The binder covered a patch of the DUF3168 domain-containing protein from Roseobacteraceae formed by a short helix, neighbouring strands and an adjoining loop. The structures and binding effects described here are a model's predictions, presumably reasonable, and none was measured.

Target sequence: MLVAPLKTRLEGRVQELQGRLFTASDFMAVMESNVVPAGGVNGYLIPAGVTGVPTRGTGAISGFFTQEVRHGVSLVVLLRNVDRHGKRALDELDTFSADITAAVCGWAPDGVVGVFELQRAGVIETRHRGVLAYQFQFFITDQLRITP

The first working design, a 76-residue minibinder: SKSRDEILRFLEDLEASIEDEDKKKIFRGIVIFIDLQFDFTPDPEEVANVFSAILDEFNSPQFREFAEEFREFIES

This is the structural model for those sequences.
């Protein structure tokens, strides 16, 4: 549900990602291998599950239960063309990260009450030489409603 | 509570039980990614949720069973 609208948003707002956003399955194959797909930038949208937010007091009121939940989606970007000092990829990352967060944070897909927020972002280690990997962990808050 | 080493050993045992070589390679990629998540988000419950969410993408009865076994392991 969240991956498709997020993909459309990112491709429409961050030119470097147009046609460069791939699946979780594609990323797991990259993680297992020593080969990174061609191109300067590749992004991967990975579902990060649902996290419950503890309710205050009882969650049950005459006929239903509600709980705040967070739907997580991660974006991992792989930036190629890193020199021995990493300078080129790091310069591009600062601007790129700002563009990505500006596109996603505070935006709501159609039919969703909450807006996307950034939970954390940072470099992640990878064994792929000449590649900088950076992960954005986004979430959107929604209400879980269950009739007993 | 489970240590990072215990969790990775558990996942590697699950990997070893996979007979399909292509499926095994995909699962190895998942294990590598999950290992990296402990440096990024150290909460085991968040990692378990990520693991389950990724496995659901593959629509595999075996992977669904793995997600259940992993959650039981984390909660034990």
């Amino acid at each position: 549900m969240l991956v498709a609208p997020l993909k459309t948003r990112l491709e429409g707002r961050v030119q470097e990602l147009q046609g460069r956003l791939f699946t979780a399955s594609d990323f797991m194959a990259v993680m297992e291998s020593n080969v990174v797909p061609a191109g300067g930038v590749n992004g991967y949208l990975i579902p990060a599950g649902v996290t419950g937010v503890p309710t205050r007091g009882t969650g049950a009121i005459s006929g239903f239960f509600t709980q705040e939940v967070r739907h997580g989606v991660s974006l991992v970007v792989l930036l190629r063309n890193v020199d021995r000092h990493g300078k080129r990829a790091l310069d591009e990352l600062d601007t790129f990260s700002a563009d990505i967060t500006a596109a996603v944070c505070g935006w709501a897909p159609d039919g969703v009450v909450g807006v996307f927020e950034l939970q954390r972002a940072g470099v992640i280690e990878t064994r792929h030489r000449g590649v900088l990997a950076y992960q954005f962990q986004f979430f959107i808050t929604d209400q879980l409603r269950i009739t007993p | 509570s489970k240590s990072r080493d215990e969790i990775l050993r558990f996942l590697e045992d699950l990997e070893a039980s996979i007979e399909d070589e292509d499926k095994k390679k995909i699962f190895r990629g998942i294990v590598i990614f999950i290992d990296l998540q402990f440096d990024f988000t150290p909460d085991p419950e968040e990692v378990a949720n990520v693991f389950s969410a990724i496995l659901d993408e593959f629509n595999s009865p075996q992977f669904r069973e793995f997600a259940e076994e992993f959650r039981e392991f984390i909660e034990s």

## Round 1: I32V, F40Q, F58R

On the binder's second helix, Ile32 touched target Met31, and Phe40 lay across target Arg120, Ala121, Gly122, Ile124, Gln135 and Gln137. Third-helix Phe58 met target Ser25. Predicted affinity decreased sharply with these mutations, and the binder could not be placed reliably. Losing Phe40's broad ring is a plausible cause, though it was not tested alone.

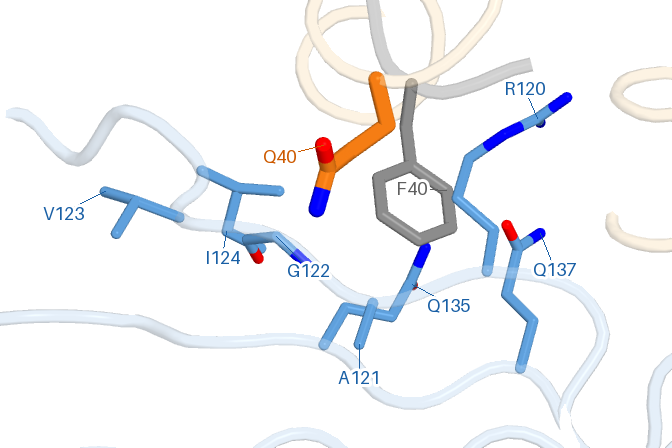
F40Q beside target Arg120, Ile124 and Gln135, with the old side chain gray, the new one orange and target residues blue. The close-ups each come from a single predicted structure, whose polar contacts are dashed; the text counts only contacts that most of the models share.

## Round 2: G29I, A53M, E57M

Second-helix Gly29 grazed target Met28, Met31 and Glu32. On the third helix, Ala53 rested against target Pro47 and Ala48, and Glu57 against Pro47. The result was a large decrease in predicted affinity, with no trustworthy complex. Bulkier residues at 29 or 53 may have kept the surfaces apart.

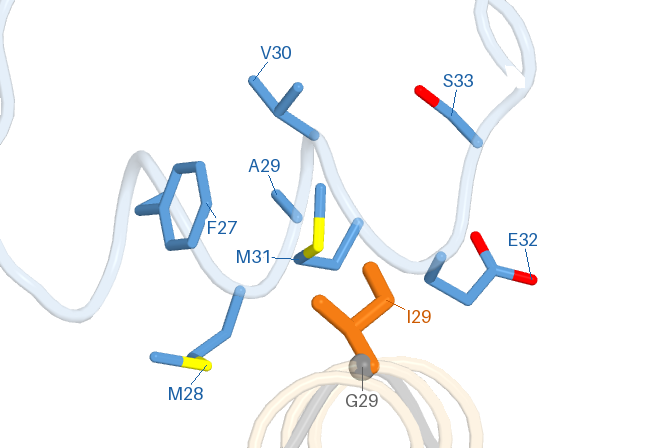
G29I overlaid on the working design's pose, near target Met28, Met31 and Glu32.

## Round 3: F33R, T41D, E57F

Second-helix Phe33 sat against target Phe27, Met28 and Ile46, loop residue Thr41 hydrogen-bonded to target Arg120, and Glu57 touched target Pro47. Predicted affinity decreased steeply, leaving the binding mode uncertain. Burying arginine among hydrophobic side chains is usually costly, although the other mutations could have contributed.

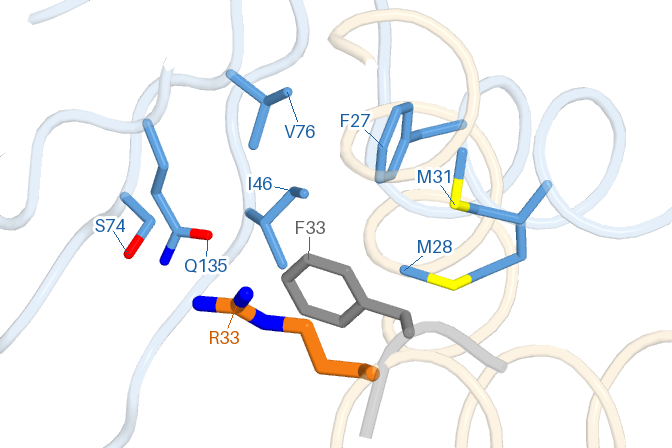
F33R overlaid on the working design's pose, near target Phe27, Met28 and Ile46.

## Round 4: R28K

Arg28, on the binder's second helix, leaned on target Glu32. Swapping it for lysine left predicted affinity essentially unchanged, and Arg28 was retained. Lysine made the same contact, so either long, positive side chain seemed to suit this acidic neighbour.

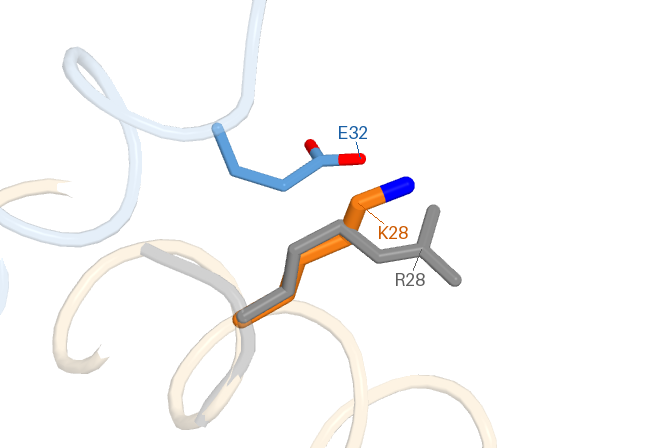
R28K next to target Glu32.

## Round 5: I26Y, F33V, E46S

Second-helix Ile26 brushed target Met28, while Phe33 occupied the hydrophobic patch around that methionine. Third-helix Glu46 hydrogen-bonded to target Gln119 and formed a salt bridge with target Arg120. A large decrease in predicted affinity followed, and no dependable pose emerged. Valine probably underfilled the patch, and serine lacks glutamate's reach and charge, but their effects could not be separated from the tyrosine's.

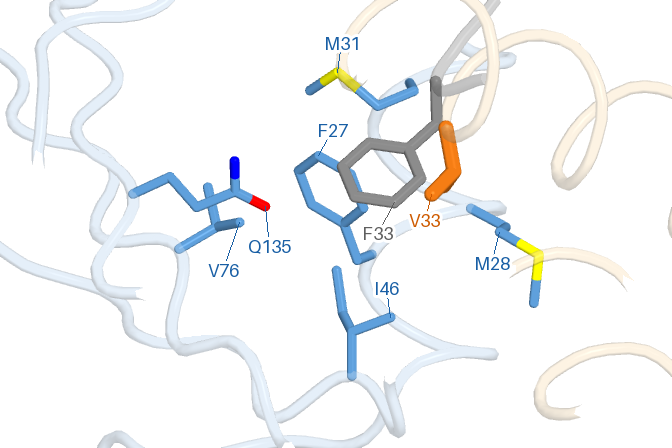
F33V with target Phe27, Met28, Ile46 and Val76.

## Round 6: L36N, Q37D, F40D

Along the second helix, Leu36 touched target Glu125, Gln37 hydrogen-bonded to target Gln135, and Phe40 covered the strands. Predicted affinity decreased greatly, and the model could not settle on a complex. Together the mutations removed nonpolar surface and added negative charge near target Glu125, either of which could have hurt.

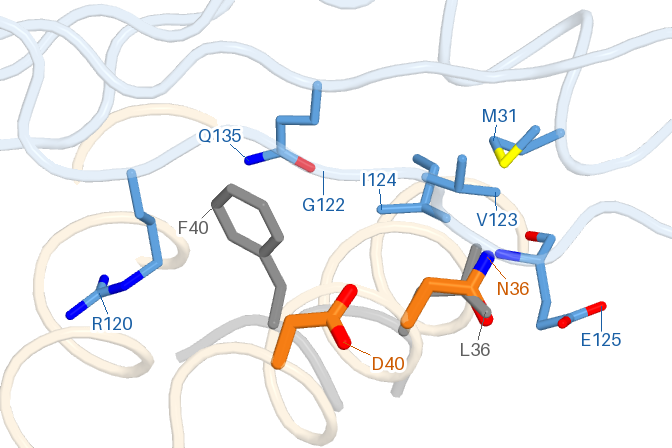
F40D and L36N overlaid on the working design's pose, near target Arg120, Ile124 and Glu125.

## Round 7: L36Y, F40L, I54V

Leu36 bordered target Glu125, Phe40 spanned the strands, and third-helix Ile54 contacted target Met28 and Ile46. This combination decreased predicted affinity by a wide margin.

Tyr36 reached target Met31, Ile124, Glu125 and Thr126 and hydrogen-bonded to the Arg127 backbone, while binder Asp39 bonded to the Glu125 backbone. However, Leu40 lost target Arg120 and Ala121, Val54 lost target Ile46, and binder Thr41 lost its bond to Arg120. Binder Arg28 also approached the like-charged target Arg127. The gains along the loop apparently could not offset thinner packing and possible repulsion elsewhere.

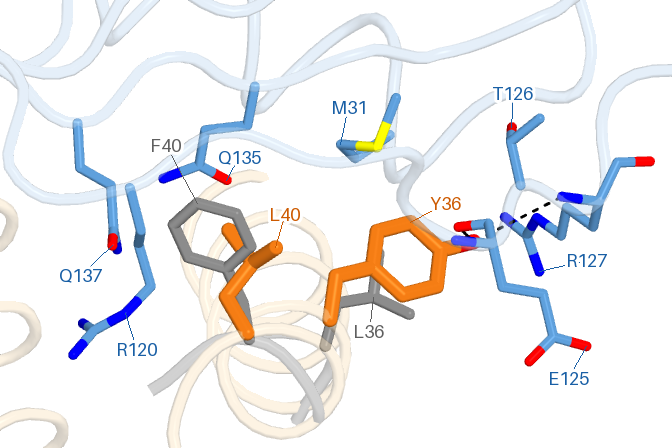
F40L and L36Y with target Met31, Arg120, Glu125 and Arg127.

## Round 8: F33T, V50W, F58H

Phe33 lay against the target's hydrophobic patch, third-helix Val50 against target Ala48, and Phe58 against target Ser25. Predicted affinity showed a severe decrease, with the binder's position unresolved. Threonine may have been too small and polar for the patch, or tryptophan too bulky beside Ala48.

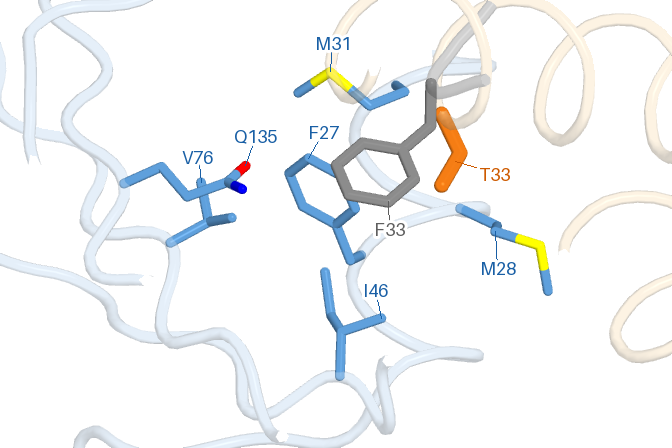
F33T with target Phe27, Met28 and Ile46.

## Round 9: I32V, F33L, F40H

Ile32 met target Met31, Phe33 the patch beside it, and Phe40 the strands around target Gly122. These fairly conservative mutations produced a large decrease in predicted affinity and no credible pose. Hydrophobicity at 33 and a ring at 40 were not enough in this combination, suggesting that exact shape mattered.

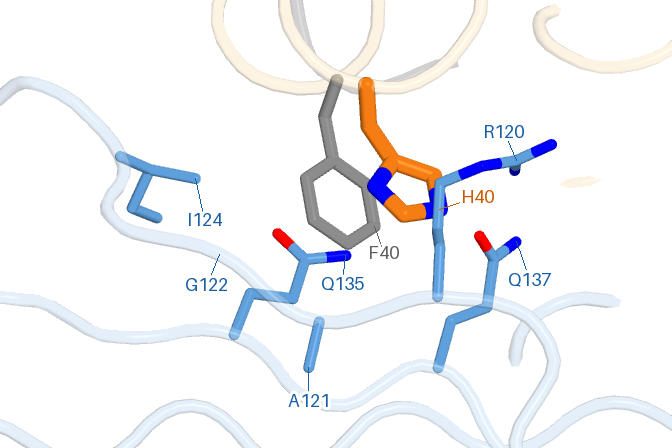
F40H overlaid on the working design's pose, near target Arg120, Gly122 and Ile124.

## Round 10: I26V

Binder Ile26 made only glancing contact with target Met28. With valine there, predicted affinity held about steady, and the working design kept isoleucine. Val26 skimmed the same residue, so the missing methyl group had probably contributed little.

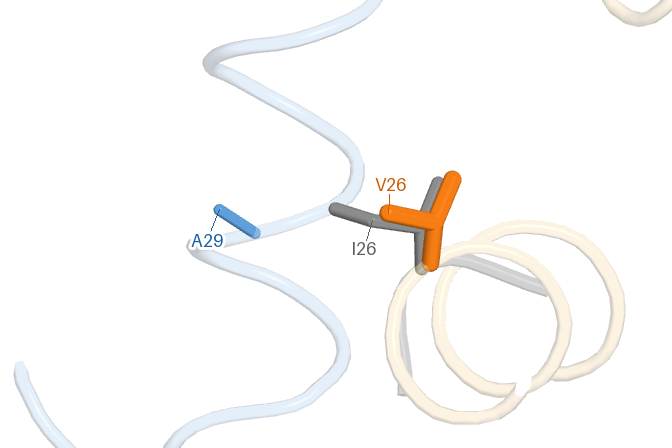
I26V near target Ala29.

## Round 11: F33M

This mutation alone replaced the ring that touched target Phe27, Met28 and Ile46. Predicted affinity decreased dramatically, and the model no longer placed the binder with any certainty. Methionine is hydrophobic and fairly large, so the patch likely needed phenylalanine's flat, rigid shape. That reading also fits the earlier rounds with arginine, valine, threonine and leucine here.

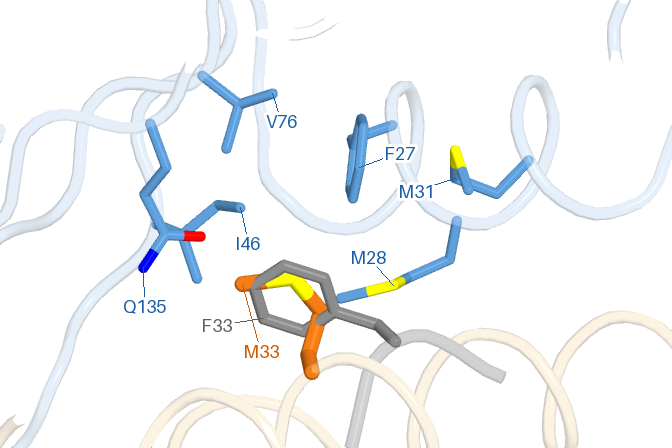
F33M with target Phe27, Met28, Ile46 and Val76.

## Round 12: K25D, Q37M, N49F

Second-helix Lys25 touched target Glu32, Gln37 bonded to target Gln135, and third-helix Asn49 lightly met the target strand from Ala48 to Thr51. There was a major decrease in predicted affinity, without a reliable structure. Aspartate might repel Glu32, methionine cannot reproduce glutamine's hydrogen bond, and phenylalanine could crowd the strand, but none was isolated.

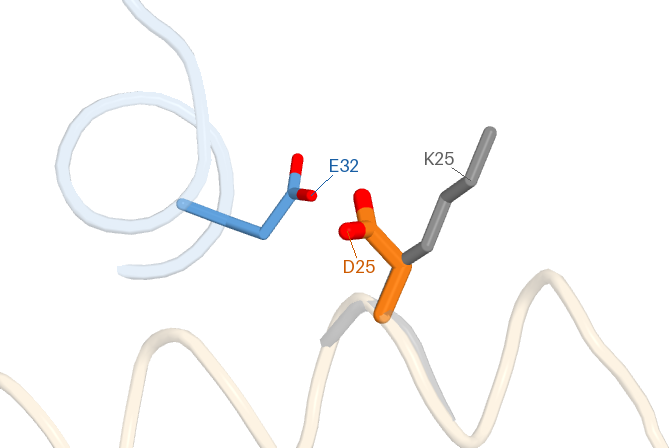
K25D overlaid on the working design's pose, beside target Glu32.

## Round 13: E46D

Binder Glu46 engaged target Gln119 and Arg120, and this mutation shortened it by one carbon while preserving its charge. Predicted affinity decreased. Asp46 held no consistent target contact, binder Thr41 switched its hydrogen bond from target Arg120 to Gln137, and binder Asp39 sat near the like-charged target Glu125. The acid apparently needed glutamate's length to reach its partners.

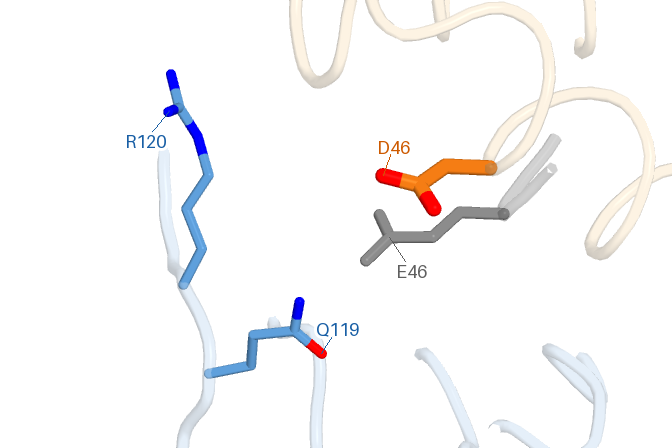
E46D with target Gln119 and Arg120.

## Round 14: V50L

Val50, on the binder's third helix, rested on target Ala48. Leucine increased predicted affinity, and this variant became the working design. Leu50 still touched Ala48, while binder Phe33 gained contact with target Val76. A modestly longer side chain may have improved the fit and let the ring settle deeper. Leucine also generally favors helices more than valine does.

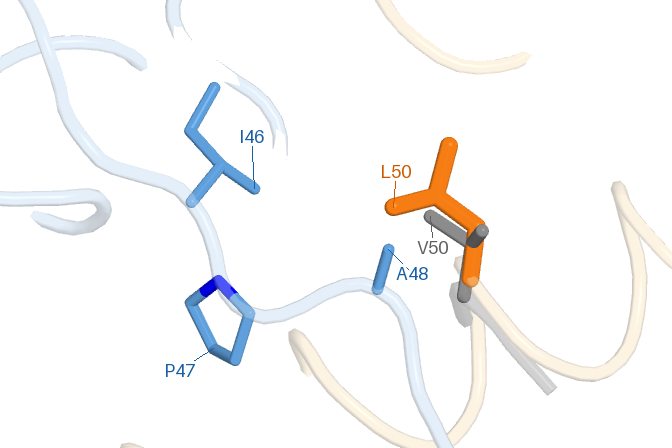
V50L with target Ile46, Pro47 and Ala48.

## Round 15: I26L

In the working design, now carrying Leu50, Ile26 still only brushed target Met28. Predicted affinity stayed about level with leucine, which was not carried forward. Leu26 made fuller contact with Met28, yet, as with valine, the exact aliphatic shape here seemed to matter little.

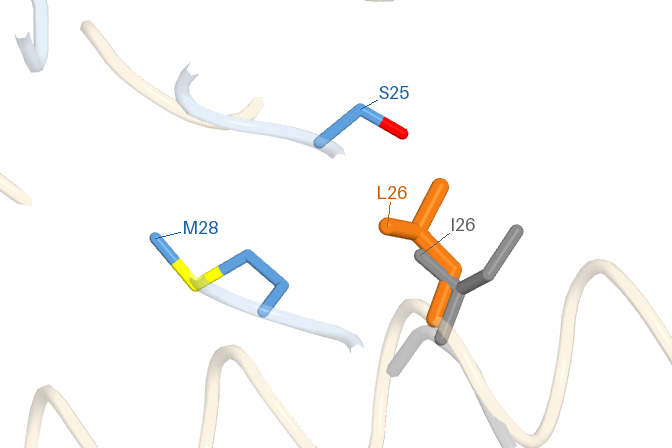
I26L with target Ser25 and Met28.

## Round 16: L36I, E57D, F58M

Leu36 touched target Glu125, Glu57 target Pro47, and Phe58 target Ser25. Together these mutations gave an increase in predicted affinity, and all were kept.

Ile36 now met target Ile124, a more natural partner for a nonpolar side chain. Asp57 stayed on Pro47, Met58 reached target Ala24 as well as Ser25, and binder Ile26 gained contact with target Ala29. Better packing at the edges is a reasonable explanation, but no single mutation can take the credit.

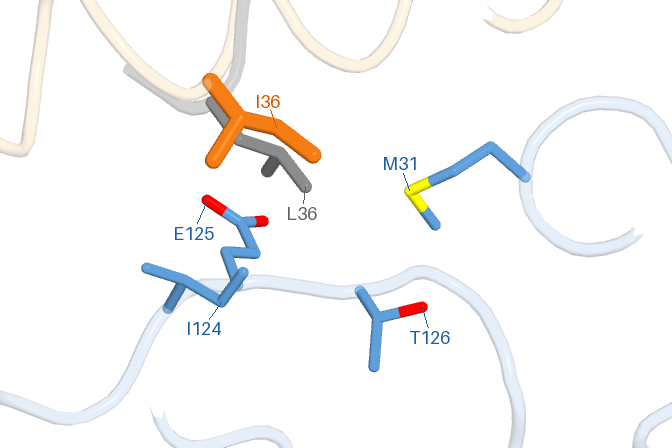
L36I with target Met31, Ile124 and Glu125.

## The design and its target

The best design came from round 16 and carried L36I, V50L, E57D and F58M. Its interface was modelled with confidence, and its predicted affinity was far above the starting design's.

Final sequence: SKSRDEILRFLEDLEASIEDEDKKKIFRGIVIFIDIQFDFTPDPEEVANLFSAILDDMNSPQFREFAEEFREFIES

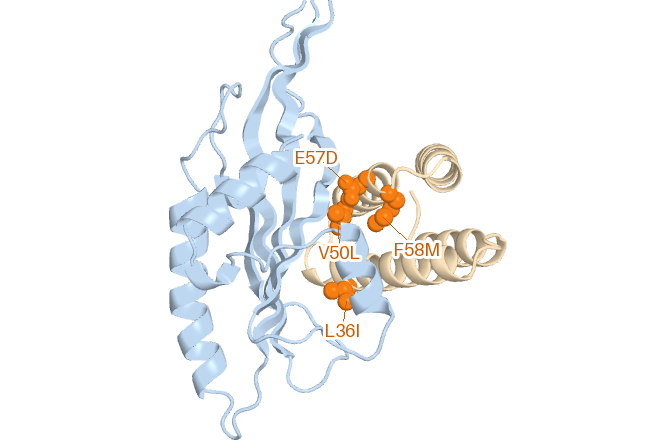
The whole final complex, with the target pale blue, the binder pale orange and side chains that differ from the start as orange spheres.

The predictions favored phenylalanine at binder position 33, against target Phe27, Met28, Ile46 and Val76. They also favored glutamate at 46, long enough to reach target Gln119 and Arg120, and leucine at 50, over target Ala48. Single mutations supported each of these.

Evidence from combined mutations favored keeping Phe40 across the strands, Ile54 against target Met28 and Ile46, Gln37 as a hydrogen-bond partner for target Gln135, and small residues at 29 and 53. Ile36, Asp57 and Met58 were favored as a set. Position 26 tolerated similar aliphatic residues, and 28 accepted lysine or arginine.

The predictions argued against replacing the ring at 33 or shortening the acid at 46. More tentatively, they disfavored shrinking Phe40, adding bulk where the surfaces already met, and placing acids near target Glu32.